# Editing a minibinder against NAD(P)H-dependent oxidoreductase subunit E

The binder covers a patch of leucines, alanines and phenylalanines with a charged rim, formed by helices and loops of NAD(P)H-dependent oxidoreductase subunit E from Acidobacteriota. All structures and binding effects here are computed predictions, not experimental findings.

Target sequence: MQIEKTKIDEIIMKYGKRKEHLLAMLLDCQEEFYHLPKEALKEISEKTGTPFVKVLSAATFFRAFSLKPVGKYPIHVCMGTACHVKGAPRLLEAFERELGIKLGETTKDSLFSINTVNCLGCCGLAPVVTVGKDVHGKLKQVNVPQILKKYRPKEA

Starting binder, 63 residues with three helices: PSRAEIEEVLEAAGRHFDEIEDEVARQADPDDEEAVHRVRYRYFMRIAIEEGVDPDVAEYLLN

Predicted structure:
Amino acid sequence: MQIEKTKIDEIIMKYGKRKEHLLAMLLDCQEEFYHLPKEALKEISEKTGTPFVKVLSAATFFRAFSLKPVGKYPIHVCMGTACHVKGAPRLLEAFERELGIKLGETTKDSLFSINTVNCLGCCGLAPVVTVGKDVHGKLKQVNVPQILKKYRPKEA
Amino acid sequence: PSRAEIEEVLEAAGRHFDEIEDEVARQADPDDEEAVHRVRYRYFMRIAIEEGVDPDVAEYLLN
Repeated sequence: MQIEKTKIDEIIMKYGKRKEHLLAMLLDCQEEFYHLPKEALKEISEKTGTPFVKVLSAATFFRAFSLKPVGKYPIHVCMGTACHVKGAPRLLEAFERELGIKLGETTKDSLFSINTVNCLGCCGLAPVVTVGKDVHGKLKQVNVPQILKKYRPKEA
Repeated sequence: PSRAEIEEVLEAAGRHFDEIEDEVARQADPDDEEAVHRVRYRYFMRIAIEEGVDPDVAEYLLN
């Protein structure tokens, strides 16, 4: 919480504590934390003099904002009929094991989240997974660590 | 959409936010989230045209 509060204060001060920039503050928070933490909303309310109810209203204004954590690279495993037959459930399990999270959860570093989707209409590519905006077809369990490595930051 | 395109839409929304939310309060039960969204969507899409911001970017952010 202490680290988040310092970054939240920086974002608020960037816009001069002015309520006219409320939505821009929320966008910066969404990009920094990959969701809108309640602590951020409270701090914005306090520092800008905006009632908390109004800050929350602004936070729900665009559906691009999320009040719950969403990973920077959302993973969607296709569970349509063709993908299911070709091993999508095992592929989902491989993602869960590699990331240490379950379906519907987000990694602690907020880098990935895992969800399922029904049909993507890509029968020739089954099984299909999307990571962020990228489509990955014909996946096997052994490919999962390699794909995720592409999105992880390099160690220093 | 680019960050600059998104910021243009957010600035337009910020200039009209109180007006939009007043209209929502007049037209929708605050507990009816879909009705609230419909009023927000309808009103802000009109504003996007008036402000000259990209309506495709506005649509992206609202949905």

Each mutant is made from, and compared with, the best design so far, called the parent.

## E11D

Binder Glu11, in helix 1, hydrogen-bonds to target His21. At a glance, the prediction for E11D seems binding-neutral. The shorter aspartate hardly reaches His21, while binder Leu10 gains contact with target Ala24. The hydrogen bond probably contributes little, and the parent stays.

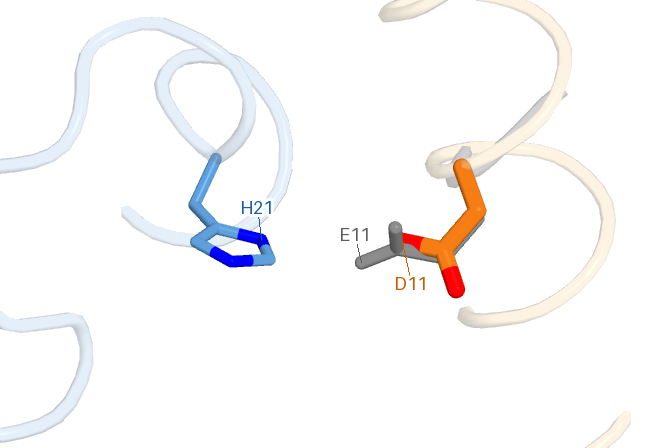
E11D beside target His21, with the old side chain gray, the new one orange and target residues blue. These views use one predicted model apiece and draw its polar contacts as dashes; the description keeps to bonds found in a majority of the models.

## D18T+R40G+L61Q

Binder Asp18 forms a salt bridge with target Lys54. Arg40, in helix 2, hydrogen-bonds to target Ser57 and Thr60 and touches Phe61. Leu61, in helix 3, rests on target Phe62 and makes backbone hydrogen bonds with Arg63 and Ala64.

As I read the prediction, this mutant is a loss for binding, so it is dropped. No reliable pose emerges, and the loss cannot be assigned to any one edit.

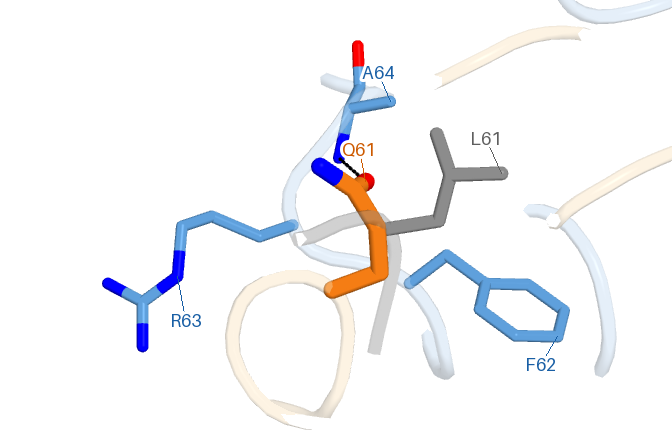
L61Q with target Phe62, Arg63 and Ala64.

## E11L+F44V+L62R

Binder Glu11 bonds to target His21, Phe44 in helix 2 touches target Phe62, and Leu62 in helix 3 touches target Phe61 and Phe62. Introducing these edits lowers predicted affinity and leaves the binder's placement uncertain. A smaller side chain and a new charge beside the rings may weaken packing, though the effects are not separated. The parent stays.

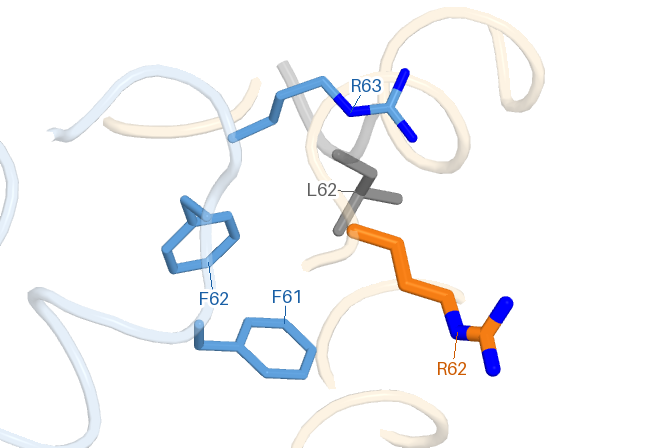
L62R with target Phe61, Phe62 and Arg63.

## L61F

Binder Leu61 lies against target Phe62, where the two backbones pair. Once L61F is in the sequence, affinity is expected to be lower, so leucine stays. There is no trustworthy pose to inspect, but a rigid ring may not fit so near the target loop.

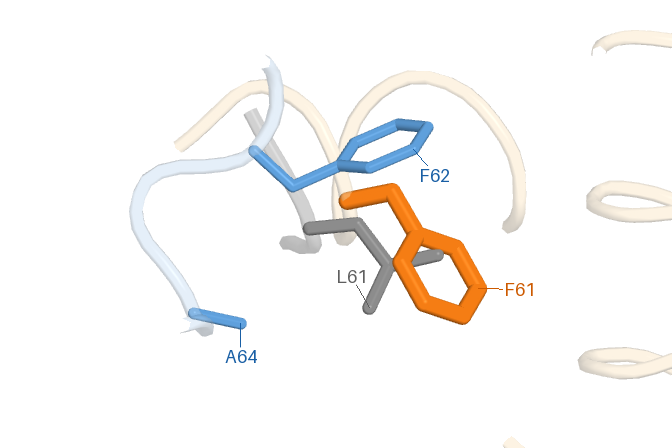
L61F with target Phe62 and Ala64.

## R3F

Binder Arg3, in helix 1, forms salt bridges with target Asp28 and Glu31, touches Leu27 and sits near the like charge of Lys14. Next to the parent, R3F is predicted to bind worse and is set aside. Its pose is unresolved, but phenylalanine cannot pair with the acids, which likely matters more than relieving repulsion.

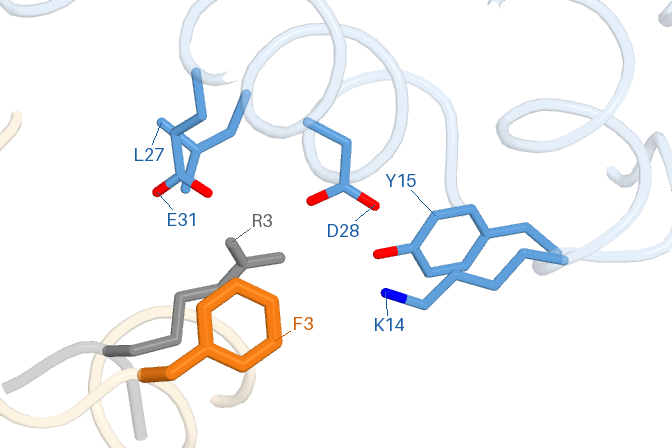
R3F with target Lys14, Tyr15, Leu27, Asp28 and Glu31.

## I20V

Binder Ile20, in helix 1, touches target Phe61. No effect on affinity is expected from I20V. Valine still reaches the ring, so the extra carbon seems dispensable. The parent keeps isoleucine.

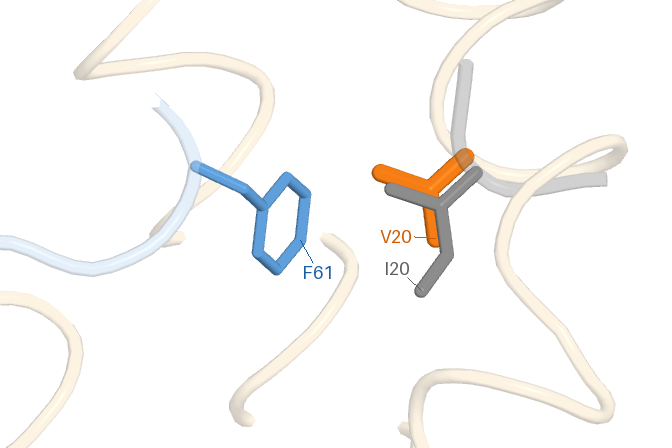
I20V with target Phe61.

## G14W

Binder Gly14, in helix 1, only grazes target Glu20 and Leu23. On a quick pass, G14W seems to help predicted binding. Tryptophan lies against target Lys19, Glu20, Leu22, Leu23 and Lys54, and hydrogen-bonds to the Lys19 backbone. Its broad ring probably fills space that glycine leaves empty. This mutant becomes the parent.

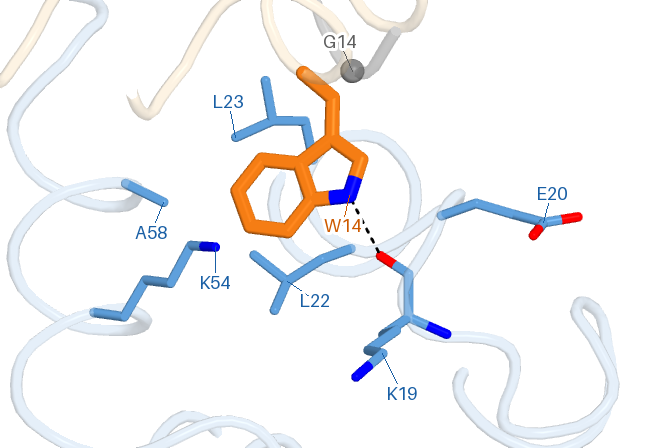
G14W with target Lys19, Glu20, Leu22, Leu23, Lys54 and Ala58.

## H37L

In this parent, binder His37 in helix 2 touches and hydrogen-bonds to target Arg63. The way I see it, H37L is a predicted loss for binding. Leucine finds no lasting contact; binder Arg40 also loses its bond to the target Thr60 backbone, and binder Leu61 leaves target Phe62. Histidine may steady this whole edge, and it stays.

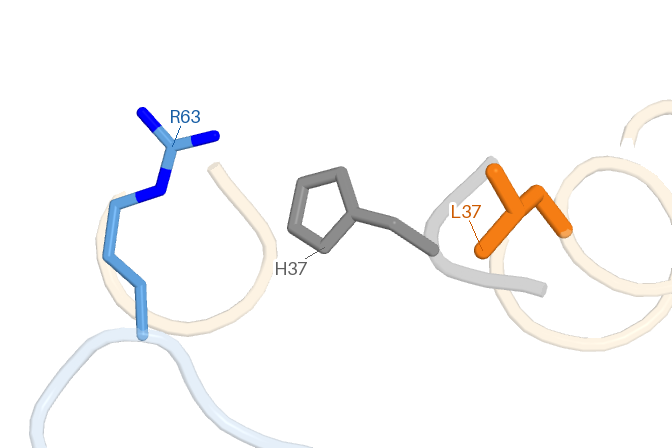
H37L with target Arg63.

## F17R

Binder Phe17, in helix 1, nestles among target Lys54, Ser57, Ala58 and Phe61. Introducing F17R lowers computed affinity. Arginine keeps the Phe61 contact but brings positive charge near Lys54, and binder Trp14 loses its hydrogen bond. Repulsion and lost packing likely outweigh contacts gained elsewhere. The edit is dropped.

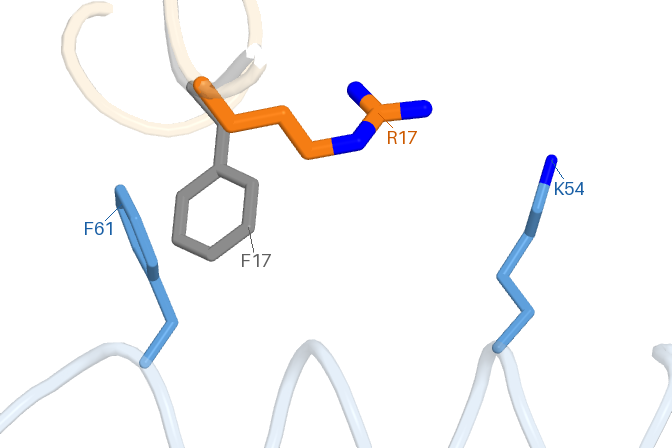
F17R with target Lys54 and Phe61, the old binder laid onto the new pose.

## W14V

Binder Trp14 reaches from target Lys19 across to Lys54. With W14V in the sequence, affinity is expected to fall. Valine touches only target Glu20 and Leu23 and loses the hydrogen bond. This suggests that the site rewards tryptophan's reach and ring NH, and Trp14 stays.

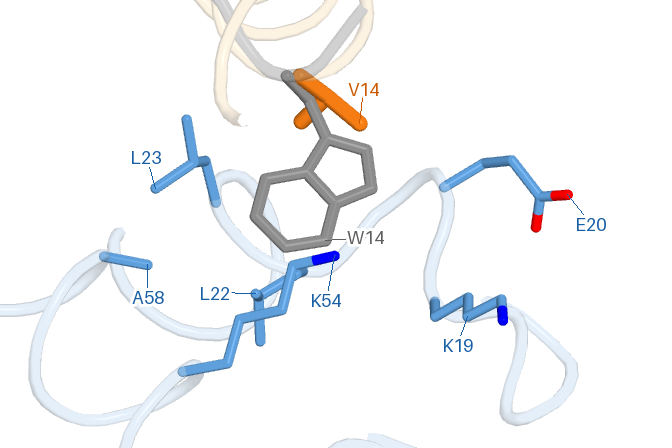
W14V with target Lys19, Glu20, Leu22, Leu23, Lys54 and Ala58.

## L61Y

Binder Leu61 still rests on target Phe62. Compared with the parent, L61Y is predicted to bind far worse and is discarded. No dependable pose shows why, but together with L61F it suggests that aromatic rings fit poorly here.

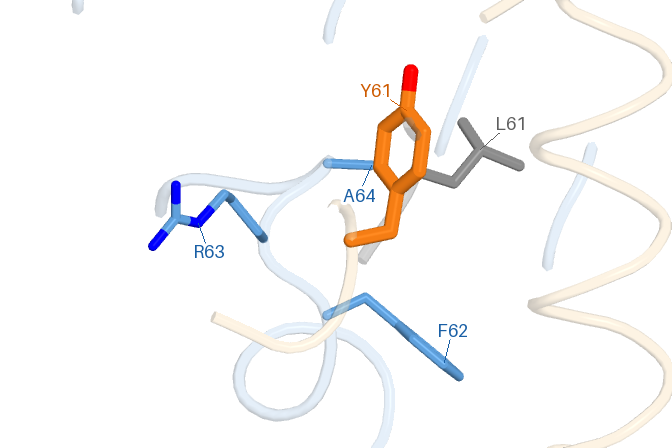
L61Y with target Phe62, Arg63 and Ala64.

## F17N

Binder Phe17 covers the target helix from Lys54 to Phe61. The predicted effect of F17N on affinity is strongly detrimental. The binder cannot be placed with confidence; small, polar asparagine presumably cannot replace the ring's nonpolar surface. The parent stays.

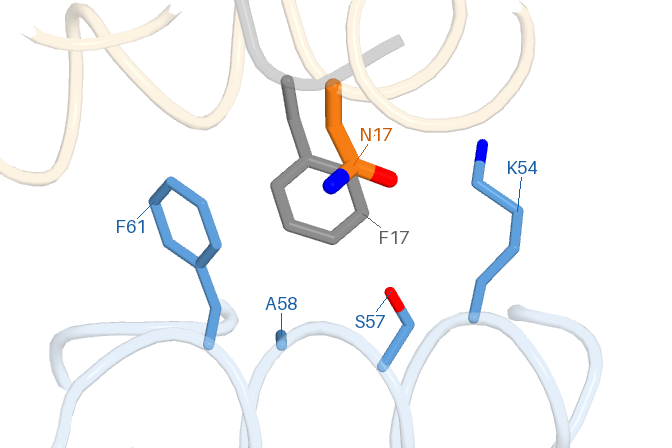
F17N with target Lys54, Ser57, Ala58 and Phe61.

## F17I

Binder Phe17 touches target Lys54 and Ser57 as well as Ala58 and Phe61. At first look, F17I seems to hurt modelled binding. Isoleucine keeps only the latter pair, although binder Trp14 picks up Ala58 and binder Glu21 bonds to Ser57. Hydrophobicity alone appears insufficient, and phenylalanine stays.

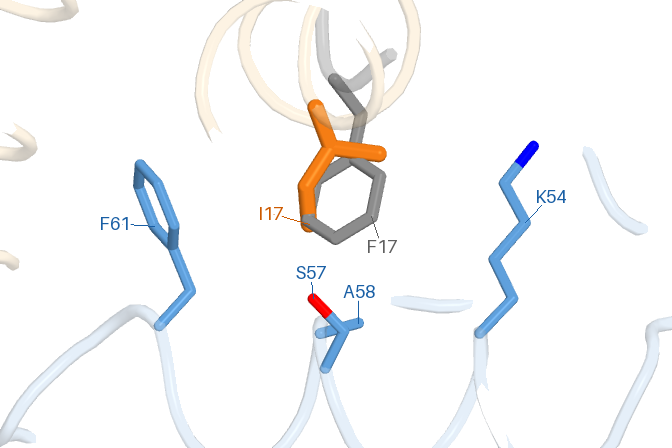
F17I with target Lys54, Ser57, Ala58 and Phe61.

## R40K

Binder Arg40 lies on target Phe61 and hydrogen-bonds to the Ser57 and Thr60 backbones and the Thr60 side chain. I read R40K as a loss for predicted binding. Lysine keeps the charge and the Phe61 contact but none of those bonds. Arginine's branched set of hydrogen-bond donors is probably what counts, and it stays.

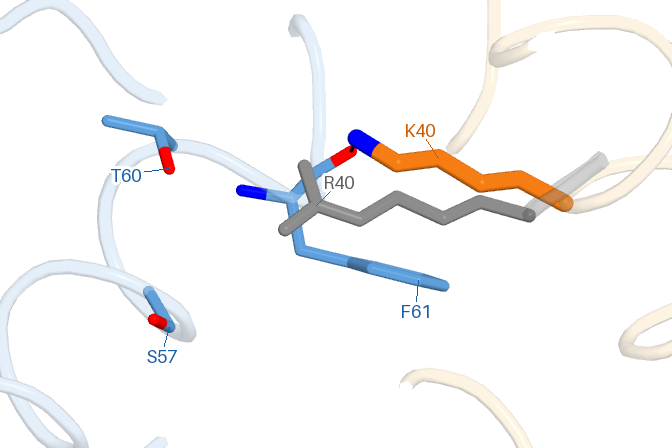
R40K with target Ser57, Thr60 and Phe61.

## L10F

Binder Leu10, in helix 1, touches target Leu23, Leu27 and Phe62. Introducing L10F raises predicted affinity. Phenylalanine keeps those partners and adds target Ala24 and Phe65, while binder Val9 now meets target Phe62. The larger side chain likely fills this nonpolar patch more completely. L10F joins G14W in the parent.

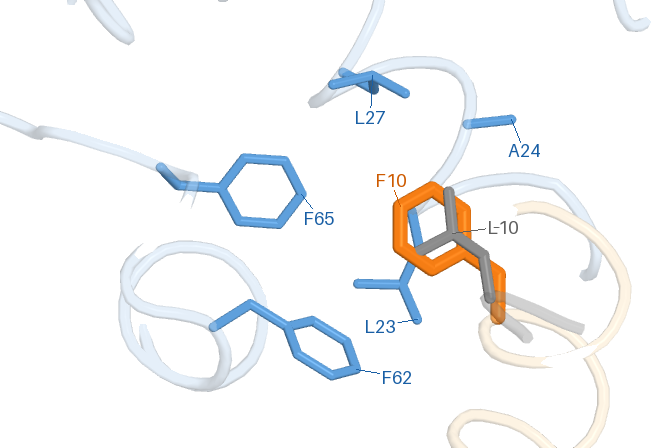
L10F with target Leu23, Ala24, Leu27, Phe62 and Phe65.

## A12L+F44L+D54N

Binder Ala12 in helix 1 and Asp54 in a loop make no persistent target contact, while Phe44 touches target Phe61 and Phe62. Once these edits are in, affinity is expected to be higher, and all three pass into the parent. Binder Leu12 and Asn54 remain off the interface, and Leu44 touches only target Phe62. The contacts do not explain the gain, and no single edit can claim it.

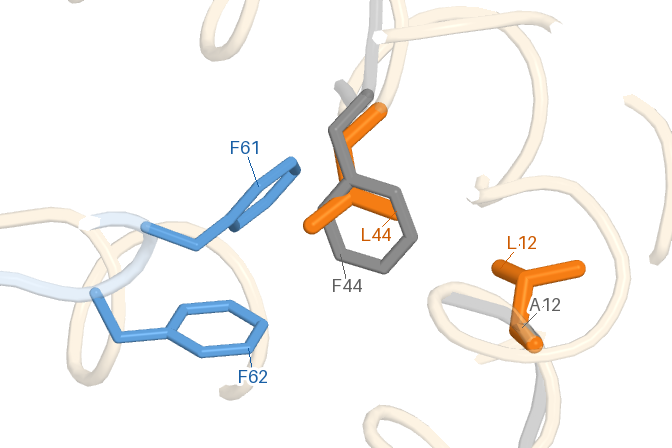
F44L and A12L with target Phe61 and Phe62.

## R40Y

Binder Arg40 now bonds to the target Thr60 backbone and leans on Phe61. Next to the parent, R40Y is modelled to bind worse. Tyrosine keeps the Phe61 contact, and binder Leu44 gains one, but the hydrogen bond disappears. As with lysine, packing seems not to compensate, so arginine stays.

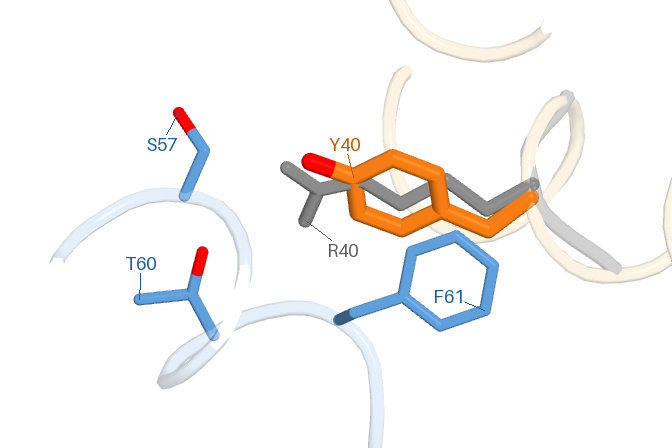
R40Y with target Ser57, Thr60 and Phe61, the old binder laid onto the new pose.

## F17Y

Binder Phe17 still contacts target Lys54, Ser57, Ala58 and Phe61. The computed effect of F17Y on affinity is detrimental, so the parent stays. Tyrosine keeps these contacts and adds hydrogen bonds to Ser57 and the Ala58 backbone. However, binder Trp14 loses its packing against target Lys19, and binder Arg40 its bond to target Thr60. Accommodating the hydroxyl may cost more than its bonds return.

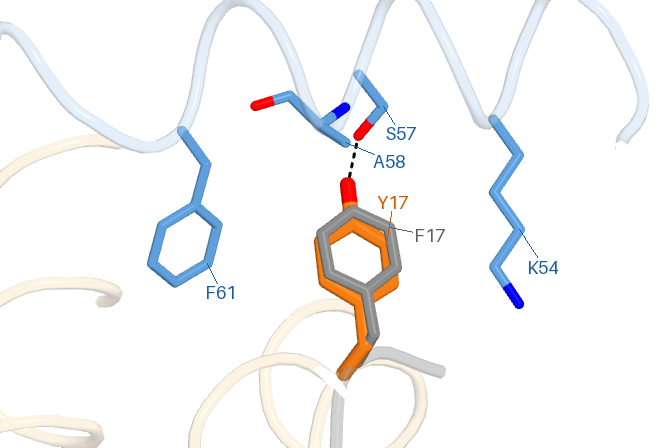
F17Y with target Lys54, Ser57, Ala58 and Phe61.

## The final design

The best design carries L10F+A12L+G14W+F44L+D54N. It is predicted to bind far better than the start, with a confidently modelled interface.

Final sequence: PSRAEIEEVFELAWRHFDEIEDEVARQADPDDEEAVHRVRYRYLMRIAIEEGVNPDVAEYLLN

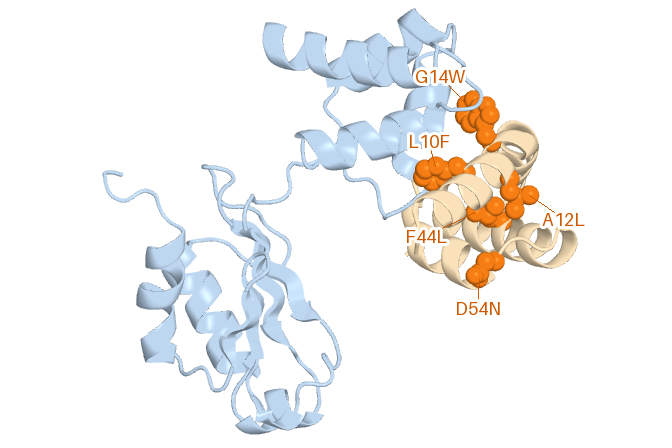
The final complex, target pale blue and binder pale orange, with side chains that differ from the start as orange spheres.

## What this target wants

The predictions favor aromatic side chains along binder helix 1: Phe10 on the nonpolar patch around target Leu23 and Phe62, Trp14 reaching the target Lys19 backbone, and Phe17 against target Ala58 and Phe61. Around them, they favor polar partners: binder Arg3 for target Asp28 and Glu31, His37 for target Arg63, and Arg40 for the target Thr60 backbone. Leucine suits binder position 61, while aspartate at 11 and valine at 20 are tolerated.

In the binder, the predictions argue against small residues at 14, aromatic rings at 61, and giving up the polar bonds at 3, 37 or 40. At 17 they favor phenylalanine over every replacement tried, even tyrosine with its added hydrogen bonds.